Side-chain substitutions in a minibinder against a phage gp6-like head-tail connector protein

The target was a phage gp6-like head-tail connector protein from Oxalobacteraceae.

Target sequence: MALDIQAVEQLIKEIELTDPIDWGMLNIDEDDATRLIALSVVEHYEQNIRPMSESEREYIFVASLAKLTLENFVLNLKLAKATGKAG

Starting binder sequence: SLMKLIEKTKEFISLLKGFFPRLAEHAIELLEKIAEEGEDTEENRAIVEAIFRTVANDFLFLITYGPKLGFSEEEEETLKEAKKALNKVRKML

Structure prediction before any mutation:
Amino acid sequence: MALDIQAVEQLIKEIELTDPIDWGMLNIDEDDATRLIALSVVEHYEQNIRPMSESEREYIFVASLAKLTLENFVLNLKLAKATGKAG
Amino acid sequence: SLMKLIEKTKEFISLLKGFFPRLAEHAIELLEKIAEEGEDTEENRAIVEAIFRTVANDFLFLITYGPKLGFSEEEEETLKEAKKALNKVRKML
């Protein structure tokens, strides 16, 4: 199964419309950031996960998602602390 | 400094062109835009760090959980060099 970069970019954009992060005035183009994330996910899957056996592929994909989710969790805690909401 | 952080980050990402060619190319492009137009600010350093961590996460999963990918000796050597380059960037963060 091949993943389409444009499809991934569209899904990210749809998520951002319903659950945006307030980045304020950041010095990075949102489309550039979206493409970076889309390329990260697609190439990670194609290079790291797709060549593995079917069972290993599932575990590695889940582990990849879990690692990114954990980083997002940590970043959200740091953001809340920086804005005073957690402390 | 921001320019040194960008330079070291590009060195790390460039070693990964054989593994993540389109990601590496795009990430380097973004870093070059920051280098050309960006002031050395906390925001610009954070953006460079975010770009770095995006690529580093893919790389770290590759070397940690991908022992069966059948890398050539040249690819394995490049991955070892990339790990050293990653660690140099981490020391600057």
């Amino acid at each position: 199964m091949a993943l389409d970069i444009q499809a991934v970019e569209q899904l990210i954009k749809e998520i951002e419309l319903t659950d945006p992060i307030d980045w304020g005035m950041l010095n990075i183009d949102e489309d550039d950031a979206t493409r970076l994330i889309a390329l990260s996910v697609v190439e990670h899957y194609e290079q790291n996960i797709r060549p593995m056996s079917e069972s290993e592929r599932e575990y590695i994909f889940v582990a990849s998602l879990a690692k990114l989710t954990l980083e997002n969790f940590v970043l959200n805690l740091k953001l809340a602390k920086a804005t005073g909401k957690a402390g | 400094s921001l320019m040194k952080l960008i330079e070291k980050t590009k060195e790390f990402i460039s070693l990964l062109k054989g593994f993540f060619p389109r990601l590496a190319e795009h990430a380097i492009e973004l870093l070059e835009k920051i280098a050309e137009e960006g002031e050395d600010t906390e925001e610009n350093r954070a953006i460079v760090e975010a770009i770095f961590r995006t690529v580093a996460n893919d790389f770290l999963f590759l070397i940690t959980y991908g022992p069966k990918l059948g890398f050539s000796e040249e690819e394995e050597e490049t991955l070892k060099e990339a790990k050293k380059a990653l660690n140099k960037v981490r020391k600057m963060l």

All structures and binding outcomes described here were predicted by computation, and none was measured.

The first step changed the binder from D to P at position 58 and L to R at position 62. D58 had hydrogen-bonded to target S40 and N48 and rested against H44, while L62 lay against target N48. Predicted affinity rose, and the variant became the baseline. P58 kept the H44 contact and the backbone bond to N48, and R62 added a hydrogen bond to the backbone of target Q47. Binder R53 also formed a salt bridge with target E71. Removing an acid from the interface and adding a long hydrogen-bond donor may both have helped.

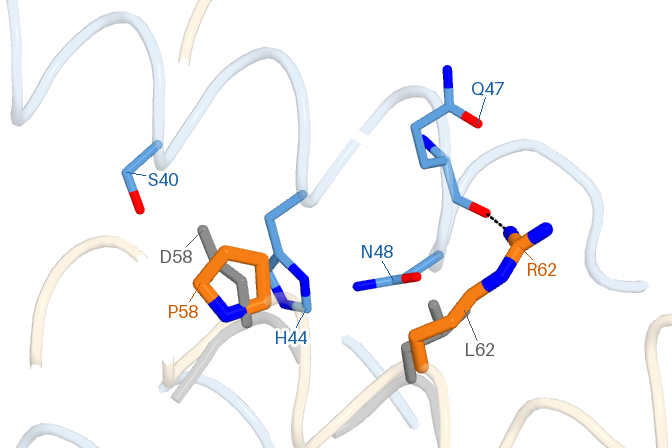
D to P at 58 and L to R at 62 near target S40, H44, Q47 and N48, with old side chains gray, new ones orange and target residues blue. Throughout, dashed lines are the polar contacts of just the one model drawn; a bond that most other predictions lack is treated as absent in the text.

The second step substituted K to H at position 33 and E to Y at position 37. K33 had formed a salt bridge with target D32, and E37 had no lasting contact. Predicted binding was indistinguishable from that of the baseline, which was retained. Neither new residue engaged the target steadily, so the salt bridge appeared dispensable.

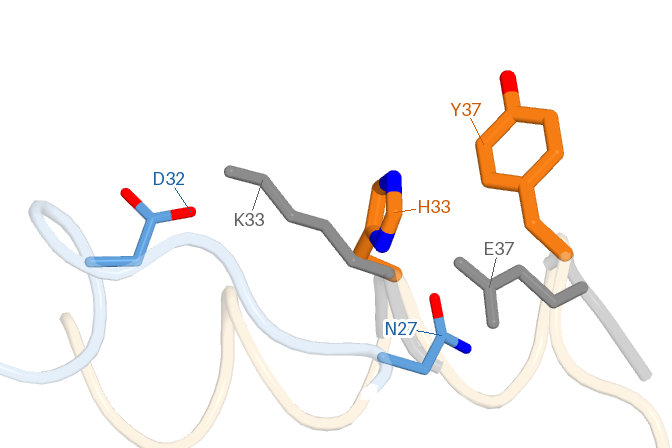
K to H at 33 and E to Y at 37, with target N27 and D32.

The third step combined H to D at position 26, A to I at position 27 and N to T at position 44. H26 had lain against target R35, L36 and L39 and bonded to the backbone of D32. A27 had grazed target L36, and N44 had hydrogen-bonded to target N27. The variant was predicted to bind more weakly than the baseline and was dropped. D26 gained a salt bridge with R35 but lost L36 and D32, I27 met L36, and T44 let go of N27. A short acid was probably a poor replacement for a ring over a partly nonpolar surface.

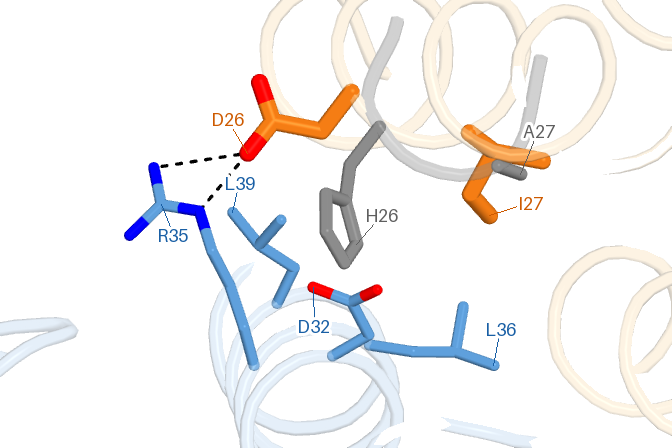
H to D at 26 and A to I at 27, with target D32, R35, L36 and L39.

The fourth step introduced H to F at position 26, E to Q at position 37 and L to E at position 69. H26 covered the target patch just described, E37 was free, and L69 touched target P51 and M52. The binder was expected to be just as able to bind, and the baseline stood. F26 covered D32, R35, L36 and L39 without a hydrogen bond, while Q37 and E69 made no steady contact. Ring packing seemed to matter more at position 26 than the bond did.

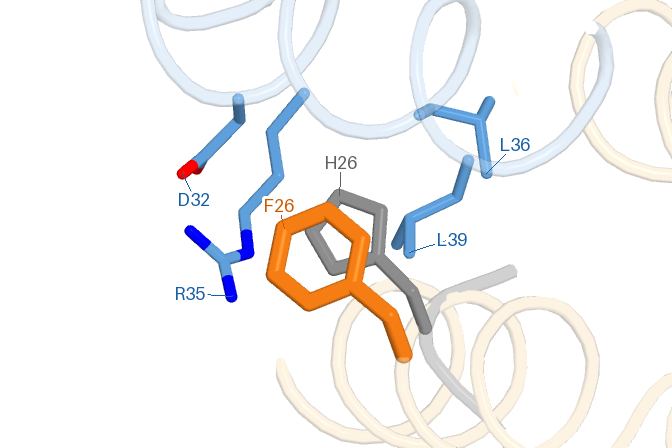
H to F at 26, with target D32, R35, L36 and L39.

The fifth step made H to D at position 26, T to N at position 54 and P to H at position 58. Besides the contacts of H26, this involved those of T54 with target L36 and S40, and of P58 with target H44 and N48. The modelled grip was far worse, and the variant was discarded. D26 again paired with R35 and left L36, N54 bonded to S40 but also left L36, and H58 bonded to H44 but lost N48. The new polar contacts apparently did not repay the lost packing and backbone bonds.

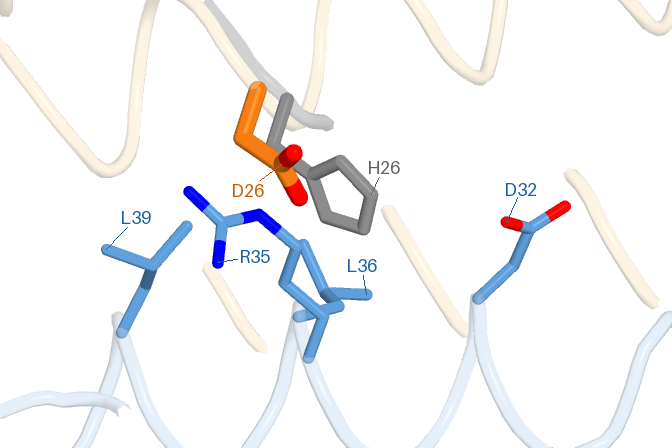
H to D at 26, with target D32, R35, L36 and L39.

The sixth step changed P to M at position 21 and E to D at position 43. P21 had only brushed the target's E43, while the binder's own E43 lay against target L26 and N27 and bonded to the N27 backbone. Predicted affinity fell sharply, so the baseline stayed. The variant could not be placed reliably on the target. The shorter acid may have failed to reach the target loop, or the loss of proline may have altered the start of the binder's second helix.

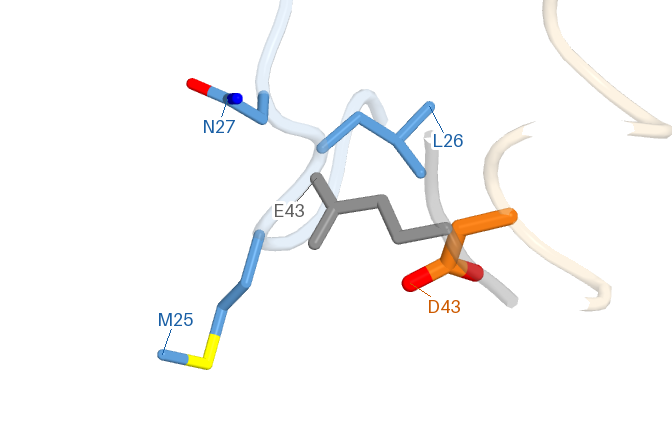
E to D at 43, overlaid on the baseline pose, with target M25, L26 and N27.

The seventh step substituted F to M at position 19, L to D at position 30 and Y to F at position 65. F19 had grazed target Q47, L30 had touched target D32 and L36, and Y65 had rested on target Y59 and I60. Computed binding was inferior to that of the baseline, which remained. M19 made a backbone bond to Q47, and F65 lay against I60 and A63. D30 placed a negative charge beside target D32, and repulsion was a plausible cause of the decline.

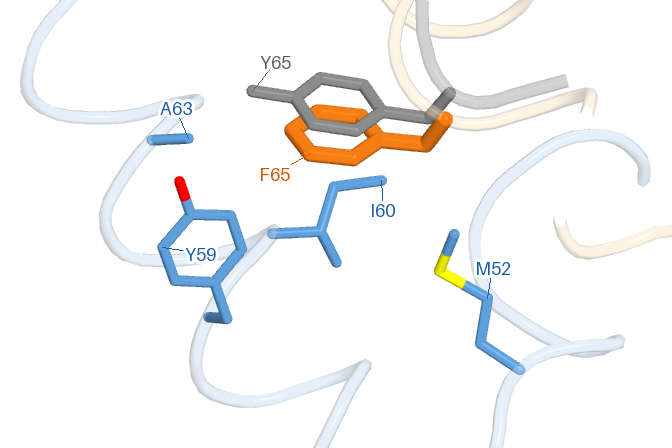
Y to F at 65, with target M52, Y59, I60 and A63.

The eighth step combined L to A at position 30, K to Y at position 33 and P to F at position 58. L30 and K33 had both met target D32, L30 also touched L36, and P58 sat against target H44 and N48. The variant was predicted to bind much more weakly and was set aside. No dependable bound structure emerged. As with histidine earlier, a large ring at position 58 may have crowded the interface, though the other substitutions could have contributed.

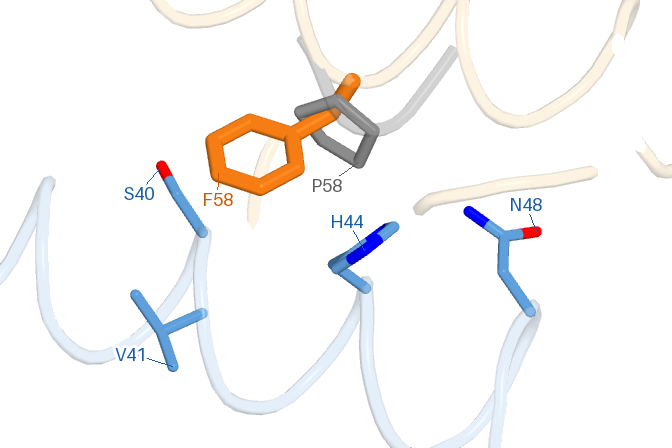
P to F at 58, with target S40, V41, H44 and N48.

The ninth step introduced P to I at position 21, R to H at position 22 and E to D at position 37. P21 and E37 had little or no contact, but R22 touched target I5 and formed salt bridges with target E43 and E46. The binder was expected to be far less able to bind, and the baseline was kept. Its placement on the target was uncertain. Histidine lacks the reach and dependable charge of arginine, but this was also another poor result following the removal of P21.

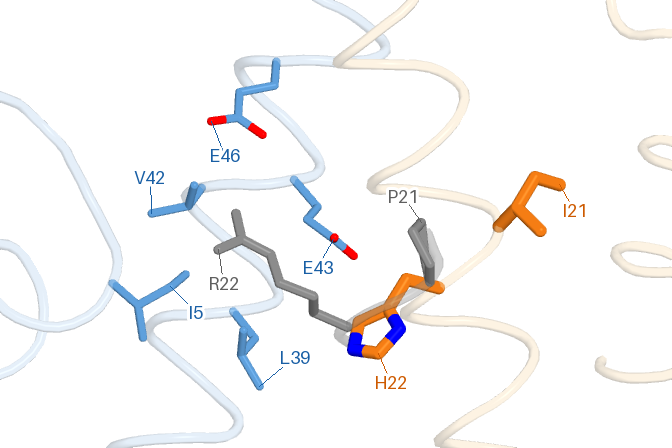
R to H at 22 and P to I at 21, overlaid on the baseline pose, with target I5, L39, E43 and E46.

The tenth step made F to N at position 19 and L to N at position 30. F19 had skimmed target Q47, and L30 had lain against target D32 and L36. The modelled grip was about the same, leaving the baseline unchanged. Both asparagines made only glancing contact. Since a neutral amide was tolerated at position 30, any penalty from aspartate there probably came from its charge.

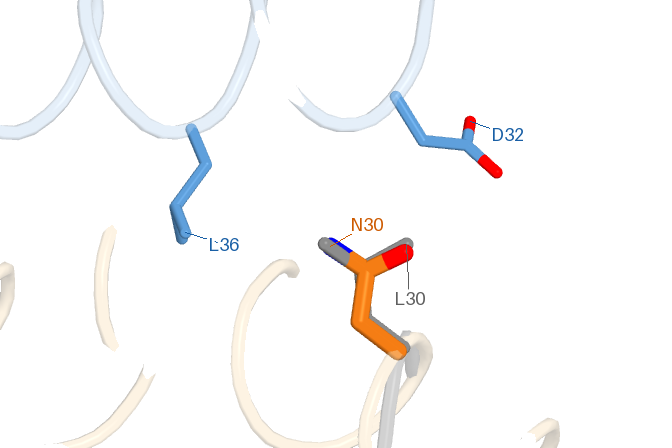
L to N at 30, with target D32 and L36.

The eleventh step changed N to S at position 44 and L to I at position 69. N44 had bonded to target N27, and L69 had touched target P51 and M52. Predicted affinity was level, and neither substitution was adopted. I69 settled against N48 and M52, and S44 made no steady contact. The N44 bond thus seemed expendable, and its loss was unlikely to explain the third step.

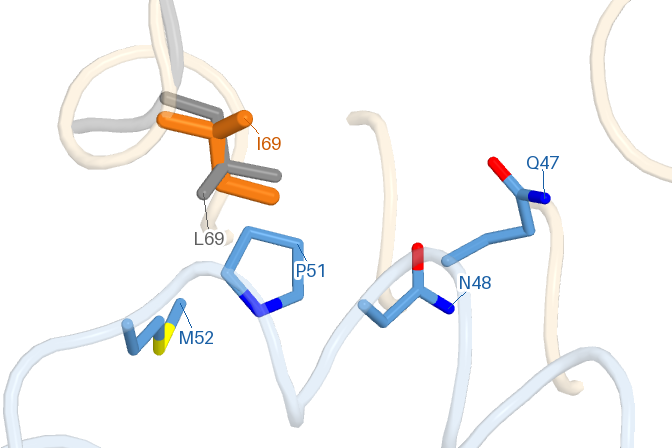
L to I at 69, with target Q47, N48, P51 and M52.

The twelfth step substituted H to Y at position 26, N to H at position 57 and F to M at position 61. H26 lay over target R35, L36 and L39, N57 scarcely reached target K67 and L68, and F61 touched target H44, A63, S64 and K67. Computed binding was superior, and this variant became the new baseline. Y26 kept the ring packing and hydrogen-bonded to target D32. H57 lay against S64, K67 and L68 and bonded to S64, while M61 kept all its predecessor's partners except A63. Fuller coverage from position 57 was a likely benefit, but no substitution was tested alone.

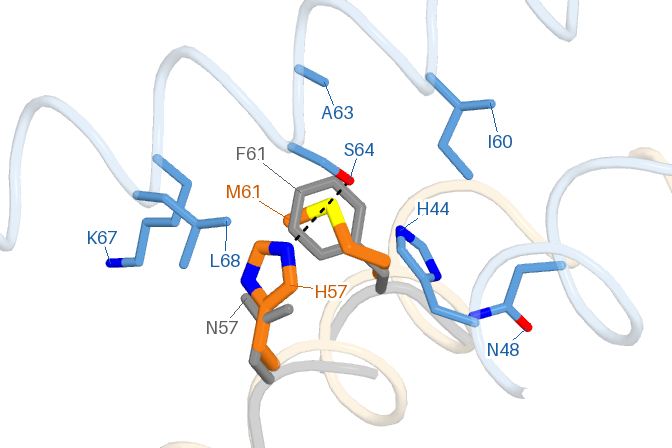
F to M at 61 and N to H at 57, with target H44, S64, K67 and L68.

The thirteenth step combined F to W at position 20 with T to F at position 54. F20 had rested on target E43, Q47 and N48, and T54 had met target L36 and S40. The variant was predicted to bind far more weakly and was dropped. W20 added a hydrogen bond to N48 and F54 reached target I37, but binder R62 lost its bonds to Q47 and N48. The extra bulk may have disturbed an already close fit.

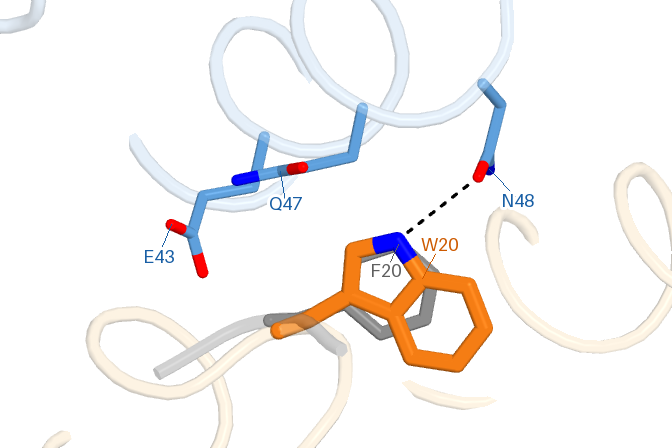
F to W at 20, with target E43, Q47 and N48.

The fourteenth step introduced L to E at position 69 and F to L at position 71. L69 had touched target N48, P51 and M52, and F71 had no lasting contact. The binder was expected to bind equally well, so the baseline stood. Neither new residue held the target, but binder P67 moved against the same three residues, perhaps compensating.

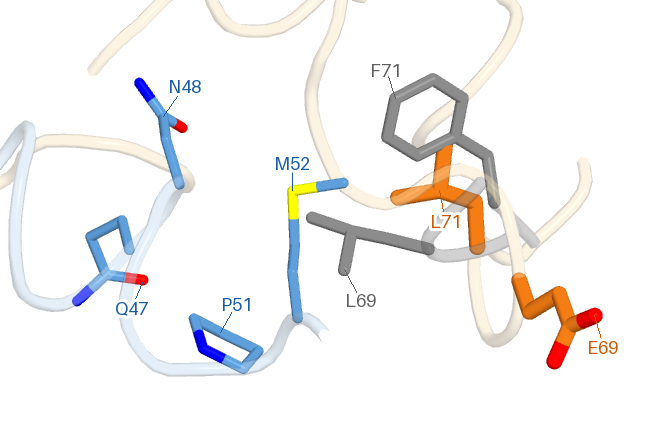
L to E at 69 and F to L at 71, with target Q47, N48, P51 and M52.

The fifteenth step made S to G at position 1, L to N at position 15 and M to L at position 92. None of the old residues had touched the target steadily. The modelled grip was about the same, and the baseline was retained. The new residues also stayed clear of the target, which probably explained the result.

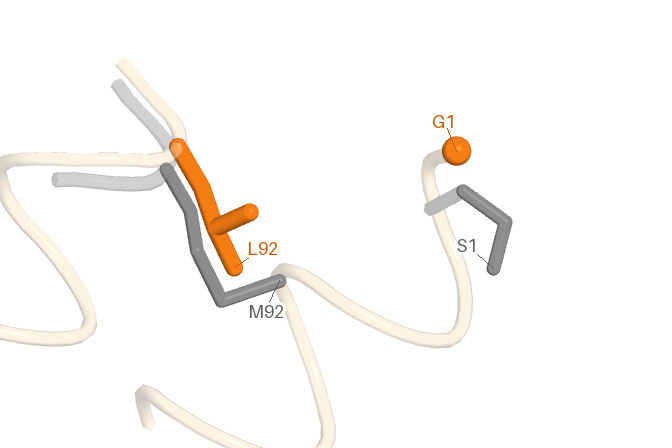
S to G at 1 and M to L at 92, with no target residue near enough to be drawn.

The sixteenth step changed L to F at position 23 and E to L at position 43. L23 had lain against target L39 and S40, with a backbone bond to the target's E43, and the binder's E43 had hydrogen-bonded to target N27. Predicted affinity went down, and the variant was discarded. F23 kept the old contacts, while L43 touched target L26 and N27 without bonding. Together with the earlier aspartate variant, this suggested that position 43 needed both length and a polar tip, although neither change was isolated.

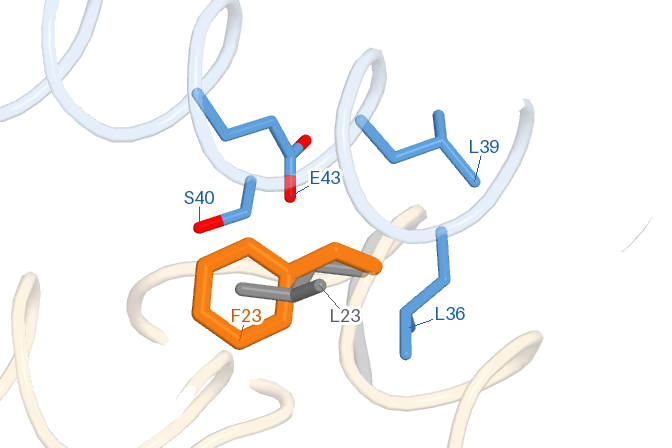
L to F at 23, with target L36, L39, S40 and E43.

The seventeenth step substituted T to I at position 54, H to F at position 57 and R to Q at position 62. T54 had met target L36 and S40, H57 had bonded to target S64, and R62 had bonded to target Q47 and N48. Computed binding was indistinguishable from that of the baseline, which stayed. I54, branched like threonine, kept its contacts and added I37. F57 lost the S64 bond but extended its packing to H44, and Q62 kept the N48 bond. Added packing may have offset the lost hydrogen bonds.

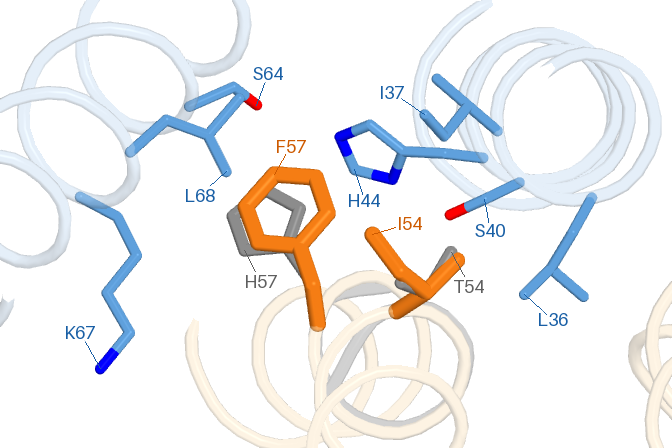
H to F at 57 and T to I at 54, with target L36, I37, S40, H44, S64, K67 and L68.

The eighteenth step combined K to H at position 33 with P to Y at position 58. K33 had paired with target D32, and P58 had met target H44 and N48. The variant was predicted to bind much more weakly and was not kept. H33 made no steady contact, and Y58 pressed against S40 and H44 but lost the N48 bond. Binder T54 also lost its bond to S40, and binder H57 left S64. Because H33 had been tolerated earlier, tyrosine was the likely cause, perhaps wedging the helices apart.

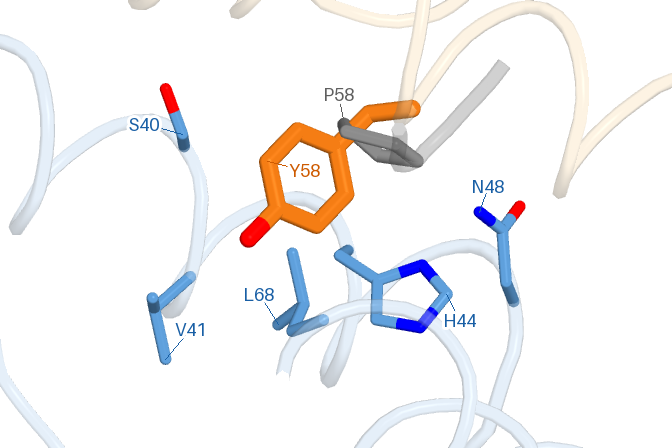
P to Y at 58, with target S40, V41, H44, N48 and L68.

The nineteenth step introduced F to L at position 71 and T to S at position 78, where neither residue had steady target contact. The binder was expected to be just as able to bind, and the baseline remained. The replacements likewise stayed off the target, consistent with their lack of effect.

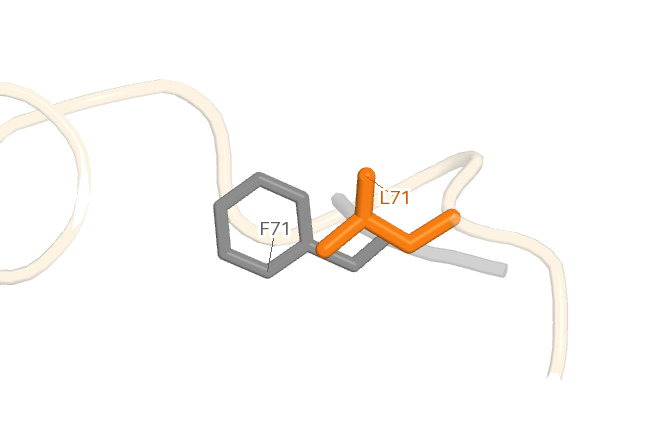
F to L at 71, with no target residue near enough to be drawn.

The best design was the baseline from the twelfth step, carrying Y26, H57, P58, M61 and R62. It was predicted to bind far better than the starting binder, with a confidently modelled interface.

Final binder sequence: SLMKLIEKTKEFISLLKGFFPRLAEYAIELLEKIAEEGEDTEENRAIVEAIFRTVAHPFLMRITYGPKLGFSEEEEETLKEAKKALNKVRKML

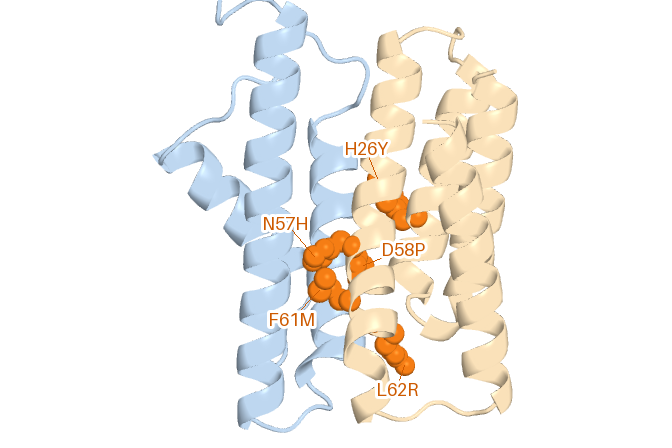
The final complex, with the target pale blue, the binder pale orange and side chains that differ from the start as orange spheres.

The predictions favored a binder fitted closely along the target helix running from D32 to N48. They favored an aromatic ring at binder position 26 over target R35, L36 and L39, a compact proline at 58 against target H44, and a branched threonine or isoleucine at 54 against target L36. A ring at 57 and methionine at 61 covered target S64 and K67, and a long hydrogen-bond donor at 62 suited target N48. Binder F20, P21, R22, L23 and E43 were best left in place, with R22 facing the target's E43 and the binder's E43 reaching target N27, though each was only changed alongside other residues.

The predictions disfavored aspartate at binder positions 26 and 30 near target D32, histidine or larger rings at 58, and probably asparagine or phenylalanine at 54. Positions 33, 37, 44, 69 and 71 tolerated change without predicted gain. An added contact was not enough by itself, since several variants gained a hydrogen bond or salt bridge and were still predicted to bind more weakly.